Substitutions in a minibinder against the flagellar synthesis regulator FleN

The binder covers a largely helical face of bacterial FleN, where nonpolar and aromatic side chains lie among charged ones. It is a 66-residue minibinder that lays two helices across this surface. All structures and binding outcomes here are computed predictions, not measurements.

Target sequence: MDQASALRRLSRGMSREPVREASSHSTKLRGLAVASGKGGVGKTNTVANLALALSRMGKKALVFDADMGLGNIHILLGLVPRYTLQHVISGERSMQEILIKGPGGIDVLPAGSGARQYNDLNGEEMLILKTELEVLEEKYDYVLFDIGAGISNNVMYFCSAVEDTAIITSTEPTSFADAYAVMKVLSKEYDKREFKLIVNSVRKAGEGQEVYNRLSQVSDRFGLNIRIDYLGHIFADKSVPDAVRKQRLFTDIYPTSEASICIHNIAKTLIQTLSPSDIEWGRIFA

Starting binder: RRRRDRRRGLTREERREARREELRAKVRANQLSFLEKRGGDDDDLEEEIDELVEVAVDLDDEFAED

Modelled complex:
Amino acid sequence: MDQASALRRLSRGMSREPVREASSHSTKLRGLAVASGKGGVGKTNTVANLALALSRMGKKALVFDADMGLGNIHILLGLVPRYTLQHVISGERSMQEILIKGPGGIDVLPAGSGARQYNDLNGEEMLILKTELEVLEEKYDYVLFDIGAGISNNVMYFCSAVEDTAIITSTEPTSFADAYAVMKVLSKEYDKREFKLIVNSVRKAGEGQEVYNRLSQVSDRFGLNIRIDYLGHIFADKSVPDAVRKQRLFTDIYPTSEASICIHNIAKTLIQTLSPSDIEWGRIFA
Amino acid sequence: RRRRDRRRGLTREERREARREELRAKVRANQLSFLEKRGGDDDDLEEEIDELVEVAVDLDDEFAED
Repeated sequence: MDQASALRRLSRGMSREPVREASSHSTKLRGLAVASGKGGVGKTNTVANLALALSRMGKKALVFDADMGLGNIHILLGLVPRYTLQHVISGERSMQEILIKGPGGIDVLPAGSGARQYNDLNGEEMLILKTELEVLEEKYDYVLFDIGAGISNNVMYFCSAVEDTAIITSTEPTSFADAYAVMKVLSKEYDKREFKLIVNSVRKAGEGQEVYNRLSQVSDRFGLNIRIDYLGHIFADKSVPDAVRKQRLFTDIYPTSEASICIHNIAKTLIQTLSPSDIEWGRIFA
Repeated sequence: RRRRDRRRGLTREERREARREELRAKVRANQLSFLEKRGGDDDDLEEEIDELVEVAVDLDDEFAED
């Protein structure tokens, strides 16, 4: 077990903060950590477009750029942040002060290109981010955390701290293997048992299902003792790189493209999965 | 996806196996590097990686045949 994960569990048990009233217990804010393992699978683009889809379905959506050392959501959107999450960690700005408006009514918490000190957040820095985000919880229905690539401590902190995790992979063999490795580390070292899966850049609908089937088979064979829920696939679509070159979201400028329809369906599944009957989901942090 | 019925210096099967070997090496190296920082002392780690590599390469083969 990673020391940081173990310490957070012990802190919750030992320092026991006063439990908020039942009404705050049923808050509407829902967190989803979105990770990939391998870089370059289209994770940041998927997260941003998913947020826009949720917003167009009437939800208040926030994108949290959780790649604290090398944030790039602002680059994707063509935004120039004045302040970033690093300024929140340093105490120079509140989280509300750094918010940037994205397309279609989504809000973005940007990370800047940071010094090495933010590549490995400590418990105090993570607590600052958690506390600041809780101040904003009434403003949003969903927060999507765009997690950095790999299995660094930051990746593990965010994925273990946020109640729900989605893994984005592609059909490429290294992407598949890295997705498995992320789930293995989280399950074995951080006791995470449930994952959602998105398969990006498929040529046929069946490819997403097959990736899901094979990840499930491998996880069972190696005894990870996890559940993987298939959220869906996203077709490879020329509209996607075209929109990226224009620094626009493909669901915004190509709303009827195959990829945009896929994003809409995934967003719809997330809303249905997160119905009021799933009260535990209403917490950002475990 | 019917194979050629005659071989003329090139075989589809030889190209397929070359691709599979290249991918095995790539995926295995990637996994060893990806997991190196975790310091896992699982006795079966290399065997697990080898099995994972074969699953990934088989999946790639399946998609390439389409």

Each variant carries substitutions in the binder and is compared with the template, the best design up to that point.

(1) Phe34Met/Ala64Thr. Phe34, in the first helix, rests against target Gly37, Gly150, Ile151, Asp178, Ala181 and Val182, while Ala64 only grazes target Arg203. The predicted verdict is unchanged binding, and the template stays. Met34 keeps only Ile151 and Asp178, and Thr64 remains peripheral. The ring's wider coverage appears dispensable.

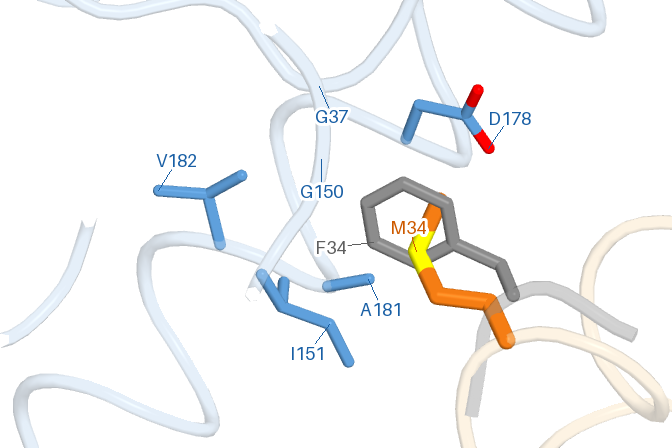
Phe34Met (old side chain gray, new orange) with target residues in blue, including Ile151, Asp178 and Ala181. Throughout, dashed lines are the polar contacts of just the one model drawn; some don't hold up in repeat predictions, and the text doesn't count them.

(2) Leu52Met/Phe63Asn. In the second helix, Leu52 contacts target Phe176, Ala177 and Tyr180, and Phe63 lies against target Thr171, Glu207, Glu210 and Val211. The pair is a heavy loser in predicted binding and is dropped. Met52 keeps the leucine's partners and adds Val218. Asn63 preserves a backbone hydrogen bond to target Arg203 but packs only against Glu207. Losing the ring is the likelier cause, though neither substitution is tested alone.

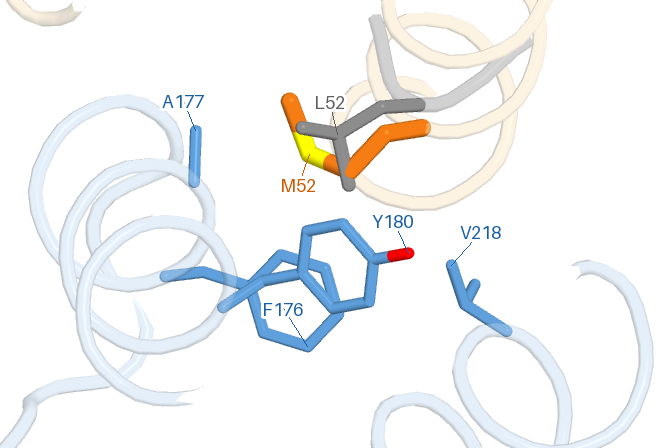
Leu52Met with target Phe176, Ala177, Tyr180 and Val218.

(3) Val27Phe/Glu48Val. Val27 touches target Pro173. Glu48 hydrogen-bonds to target Tyr180, forms a salt bridge with Lys184 and packs against Phe222. Predicted affinity is essentially unaltered, so neither is kept. Phe27 extends to target Thr174 and Ala177, while Val48 gives up the polar bonds but sits against Tyr180 and Phe222. Nonpolar packing at either position may make up for those bonds.

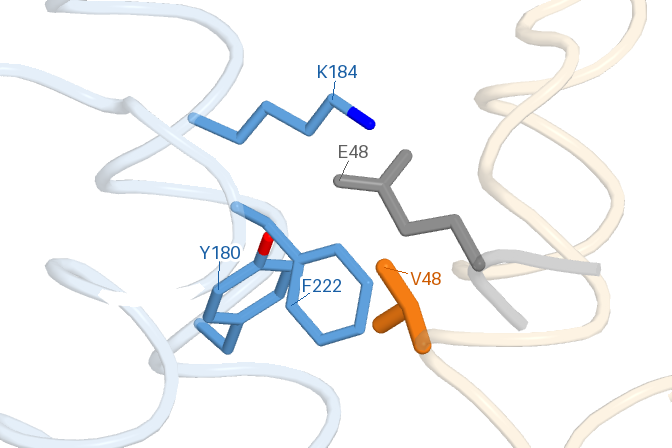
Glu48Val with target Tyr180, Lys184 and Phe222.

(4) Phe34Met/Gly39Phe. Phe34 occupies the site around target Ile151, and Gly39, further along the first helix, has no stable contact. The predicted verdict is improved binding, and this variant becomes the template. Met34 contacts target Ile151, Asp178 and Ala181. Phe39 reaches target Lys184, Val185, Lys188 and Glu189, where a ring can cover the valine and the aliphatic stems of the charged residues. Because Phe34Met brought no gain in variant 1, Phe39 is the probable source.

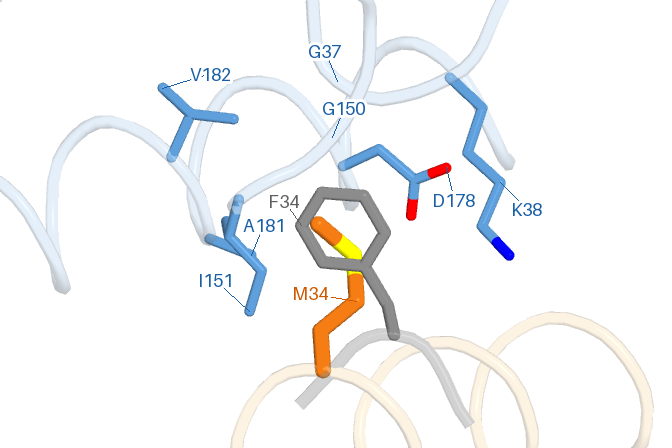
Phe34Met with target Gly37, Ile151, Asp178, Ala181 and their neighbors.

(5) Glu48Arg/Asp58Glu. Glu48 engages target Tyr180, Lys184 and Phe222, and Asp58 pairs with target Arg214. In predicted binding the variant loses by a wide margin and is discarded. The binder shifts on the target, Arg48 merely brushes Glu189, and Glu58 pairs with Arg221 instead. A long cation beside Lys184 may displace the helix, although the shift makes the cause hard to assign.

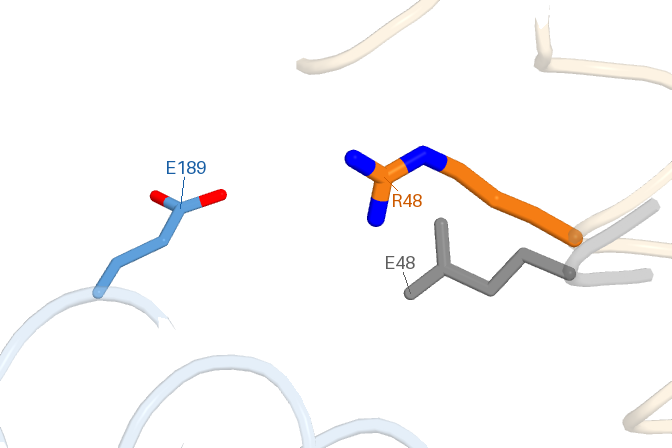
Glu48Arg with target Glu189, the old binder superimposed on the new pose.

(6) Leu35Phe/Glu48Asp. Leu35 rests on target Ala181 and Lys184, and Glu48 also binds that lysine. Predicted affinity is severely compromised, and the template stands. Phe35 trades Lys184 for Ile151, while the shorter Asp48 hardly reaches Lys184 or Phe222. Charge alone seems insufficient at position 48: the tolerated valine packed against Tyr180 and Phe222, which neither arginine nor aspartate does. The bulk of Phe35 may also contribute.

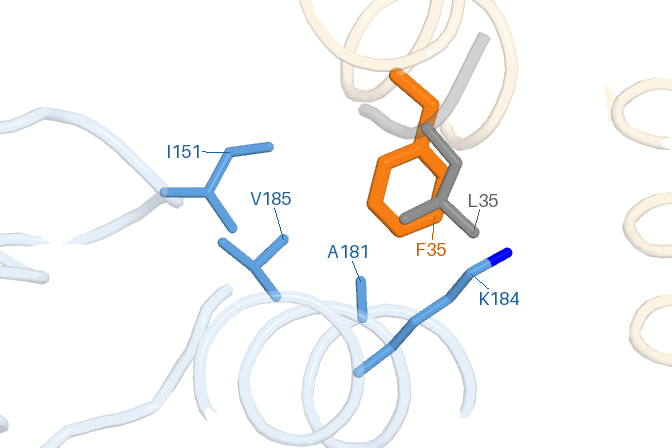
Leu35Phe with target Ile151, Ala181, Lys184 and Val185.

(7) Glu47Tyr/Asp58Arg. Glu47 forms a salt bridge with target Arg221 and touches Phe222, and Asp58 pairs with target Arg214. The computed verdict is no real change in binding, and neither is retained. Tyr47 keeps the Phe222 contact, while Arg58 places a like charge near Arg214. Both salt bridges appear expendable, perhaps because exposed ion pairs gain little over solvation by water.

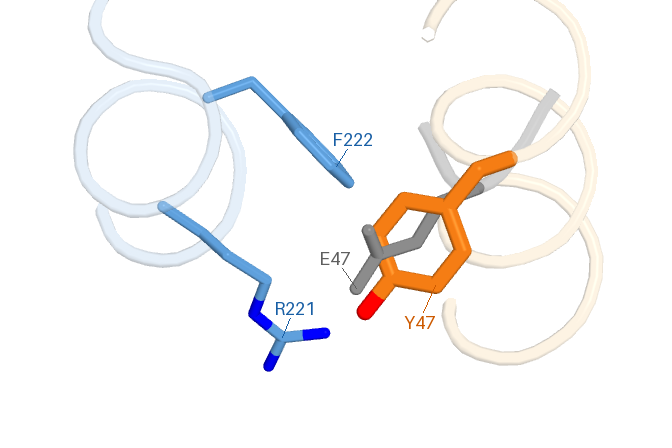
Glu47Tyr with target Arg221 and Phe222.

(8) Asn30Arg/Leu52Val. Asn30 makes only glancing contact with target Thr174 and Asp178, and Leu52 now lies against target Tyr180 and Val218. The pair is a winner for predicted binding and becomes the template. Arg30 packs against Thr174 and forms a salt bridge with Asp178. The smaller Val52 settles on Ala177 and Tyr180, and binder Val55 picks up Val218. Longer reach at position 30, a closer fit at 52, or both could account for the gain.

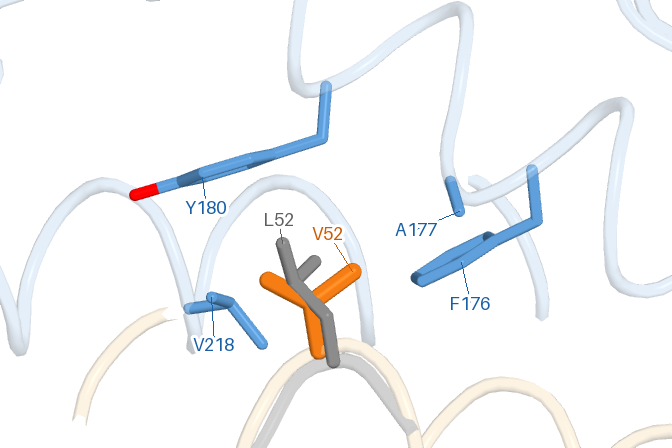
Leu52Val with target Phe176, Ala177, Tyr180 and Val218.

(9) Phe39Asn/Ala56Ser. Phe39 covers target Lys184, Val185, Lys188 and Glu189, and Ala56 sits against target Pro173 and Phe176. Predicted affinity falls sharply, and both are rejected. Asn39 has no lasting contact, whereas Ser56 keeps the alanine's partners. Together with variant 4, this points to the ring at position 39, though a hydroxyl in the nonpolar site at 56 could add a penalty.

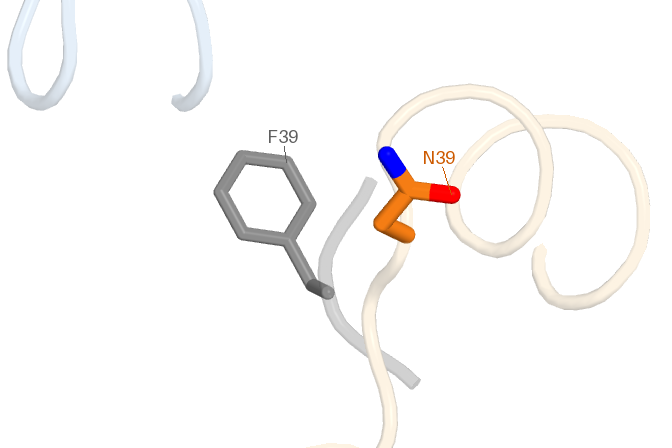
Phe39Asn, with the old binder superimposed on the new pose and no target residue near enough to draw.

(10) Glu54Gln/Glu62Leu. Glu54 has no persistent contact, and Glu62 pairs with target Arg214 while lying near the like charge of Glu210. The predicted verdict is unchanged binding, so the template remains. Gln54 stays out of the interface, and Leu62 packs against Glu210. Losing an attraction and a repulsion together may roughly cancel.

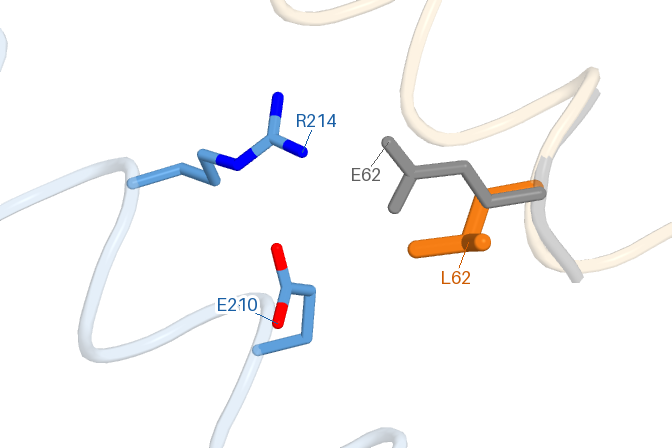
Glu62Leu with target Glu210 and Arg214.

(11) Gln31Leu/Glu65Asp. Gln31 packs against target Ala177 and hydrogen-bonds to its backbone, while Glu65 has no regular partner. The variant is neutral for predicted binding and is not adopted. Leu31 keeps the packing without the hydrogen bond, and Asp65 remains free. Covering Ala177 may be all that position 31 needs to do.

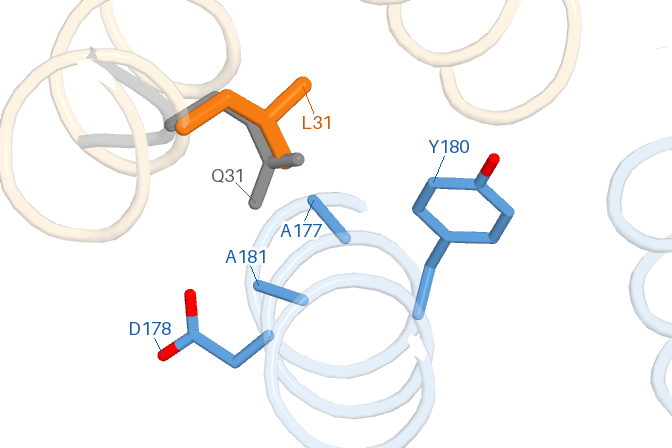
Gln31Leu with target Ala177, Asp178, Tyr180 and Ala181.

(12) Glu51Ala/Glu65Asp. Glu51 forms a salt bridge with target Arg221 and touches Phe222, and Glu65 lies outside the interface. Predicted affinity is about the same, and the template is kept. Ala51 retains only Phe222, and Asp65 again finds no partner. As in variant 7, a salt bridge to Arg221 seems to add little.

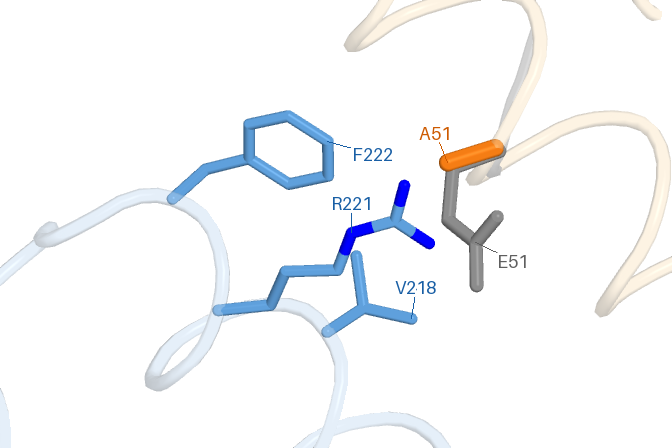
Glu51Ala with target Val218, Arg221 and Phe222.

(13) Gln31Leu/Glu62Leu. Gln31 bonds to the backbone of target Ala177, and Glu62 pairs with target Arg214. The modelled verdict is unchanged binding, and neither is carried forward. The leucines rest against target Ala177 and Glu210, respectively, as in variants 11 and 10. Even in combination, the new packing seems only to replace what the polar bonds supplied.

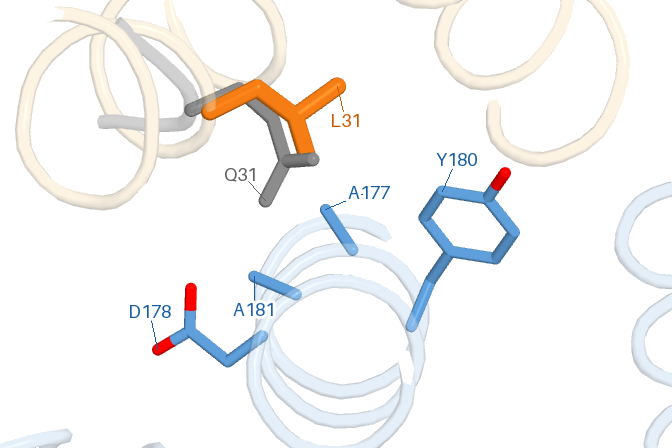
Gln31Leu with target Ala177 and nearby Asp178, Tyr180 and Ala181.

(14) Glu21Arg/Arg30Gln. Glu21 makes no sustained contact, while Arg30 touches target Thr174 and pairs with Asp178. The variant counts as neutral for predicted binding, leaving the template in place. Arg21 stays clear of the target. Gln30 hydrogen-bonds to Asp178, as does binder Gln31. A neutral donor that reaches the aspartate apparently serves about as well as a positive charge.

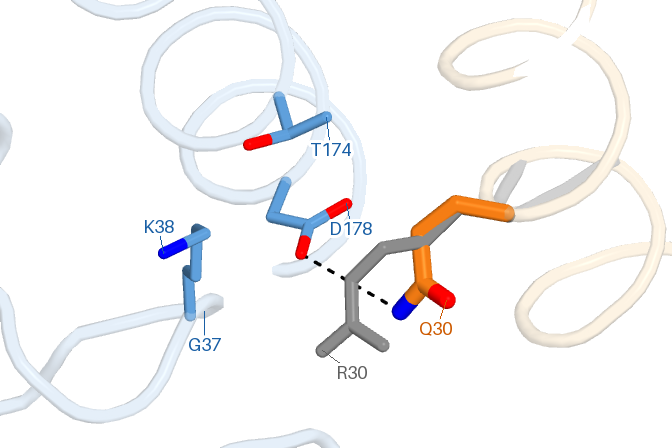
Arg30Gln with target Gly37, Lys38, Thr174 and Asp178.

(15) Leu23Gln/Gln31Arg. Leu23 lies against target Pro173, and Gln31 against target Ala177. Predicted affinity is compromised, and the pair is dropped. Gln23 still touches Pro173, but offers a polar amide to a nonpolar ring. Arg31 leaves Ala177 to contact Asp178 and hydrogen-bond to the backbone of target Gly37. Either could be responsible; the tolerated Leu31, unlike Arg31, kept Ala177 covered.

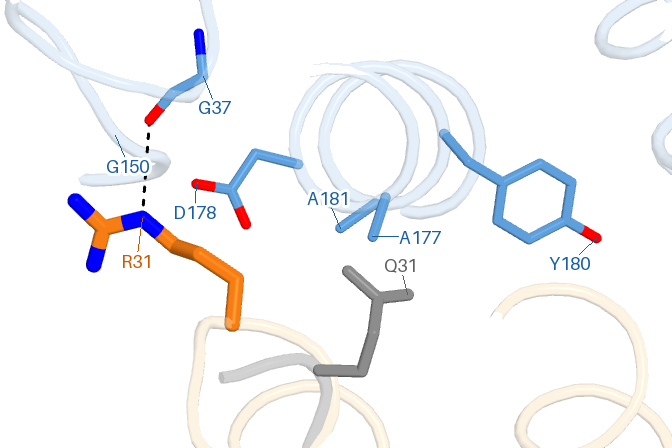
Gln31Arg with target Gly37, Ala177, Asp178 and surrounding residues.

The best design overall is variant 8, which carries Asn30Arg/Phe34Met/Gly39Phe/Leu52Val. It is predicted to bind far better than the starting design, with a confidently modelled interface.

Final binder: RRRRDRRRGLTREERREARREELRAKVRARQLSMLEKRFGDDDDLEEEIDEVVEVAVDLDDEFAED

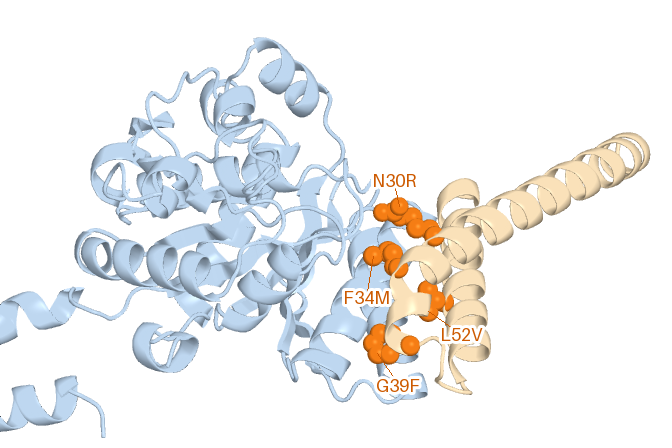
The final complex, with the target pale blue, the binder pale orange and side chains that differ from the start as orange spheres.

Against FleN, the predictions favor broad nonpolar packing, though every inference rests on paired substitutions. The strongest indications are for aromatic rings at binder position 39, over target Lys184, Val185, Lys188 and Glu189, and at position 63, against target Thr171 and Val211. Between them, binder Leu23, Val27, Leu35, Val52, Val55, Ala56 and Leu59 cover the surface around target Pro173, Phe176, Ala177, Tyr180 and Ala181. Methionine or phenylalanine suits position 34, beside target Ile151.

Position 48 appears to need a side chain that packs against target Tyr180 and Phe222, such as glutamate or valine. Arginine or glutamine at 30 reaches target Asp178, and glutamine or leucine at 31 covers Ala177. The salt bridges from binder positions 47, 51, 58 and 62 look replaceable. The predictions argue against asparagine in place of the rings at 39 and 63, and against arginine or aspartate at 48. Arginine at 31, phenylalanine at 35 and polar residues at 23 or 56 also warrant caution, since each appears only in a variant with weaker predicted binding.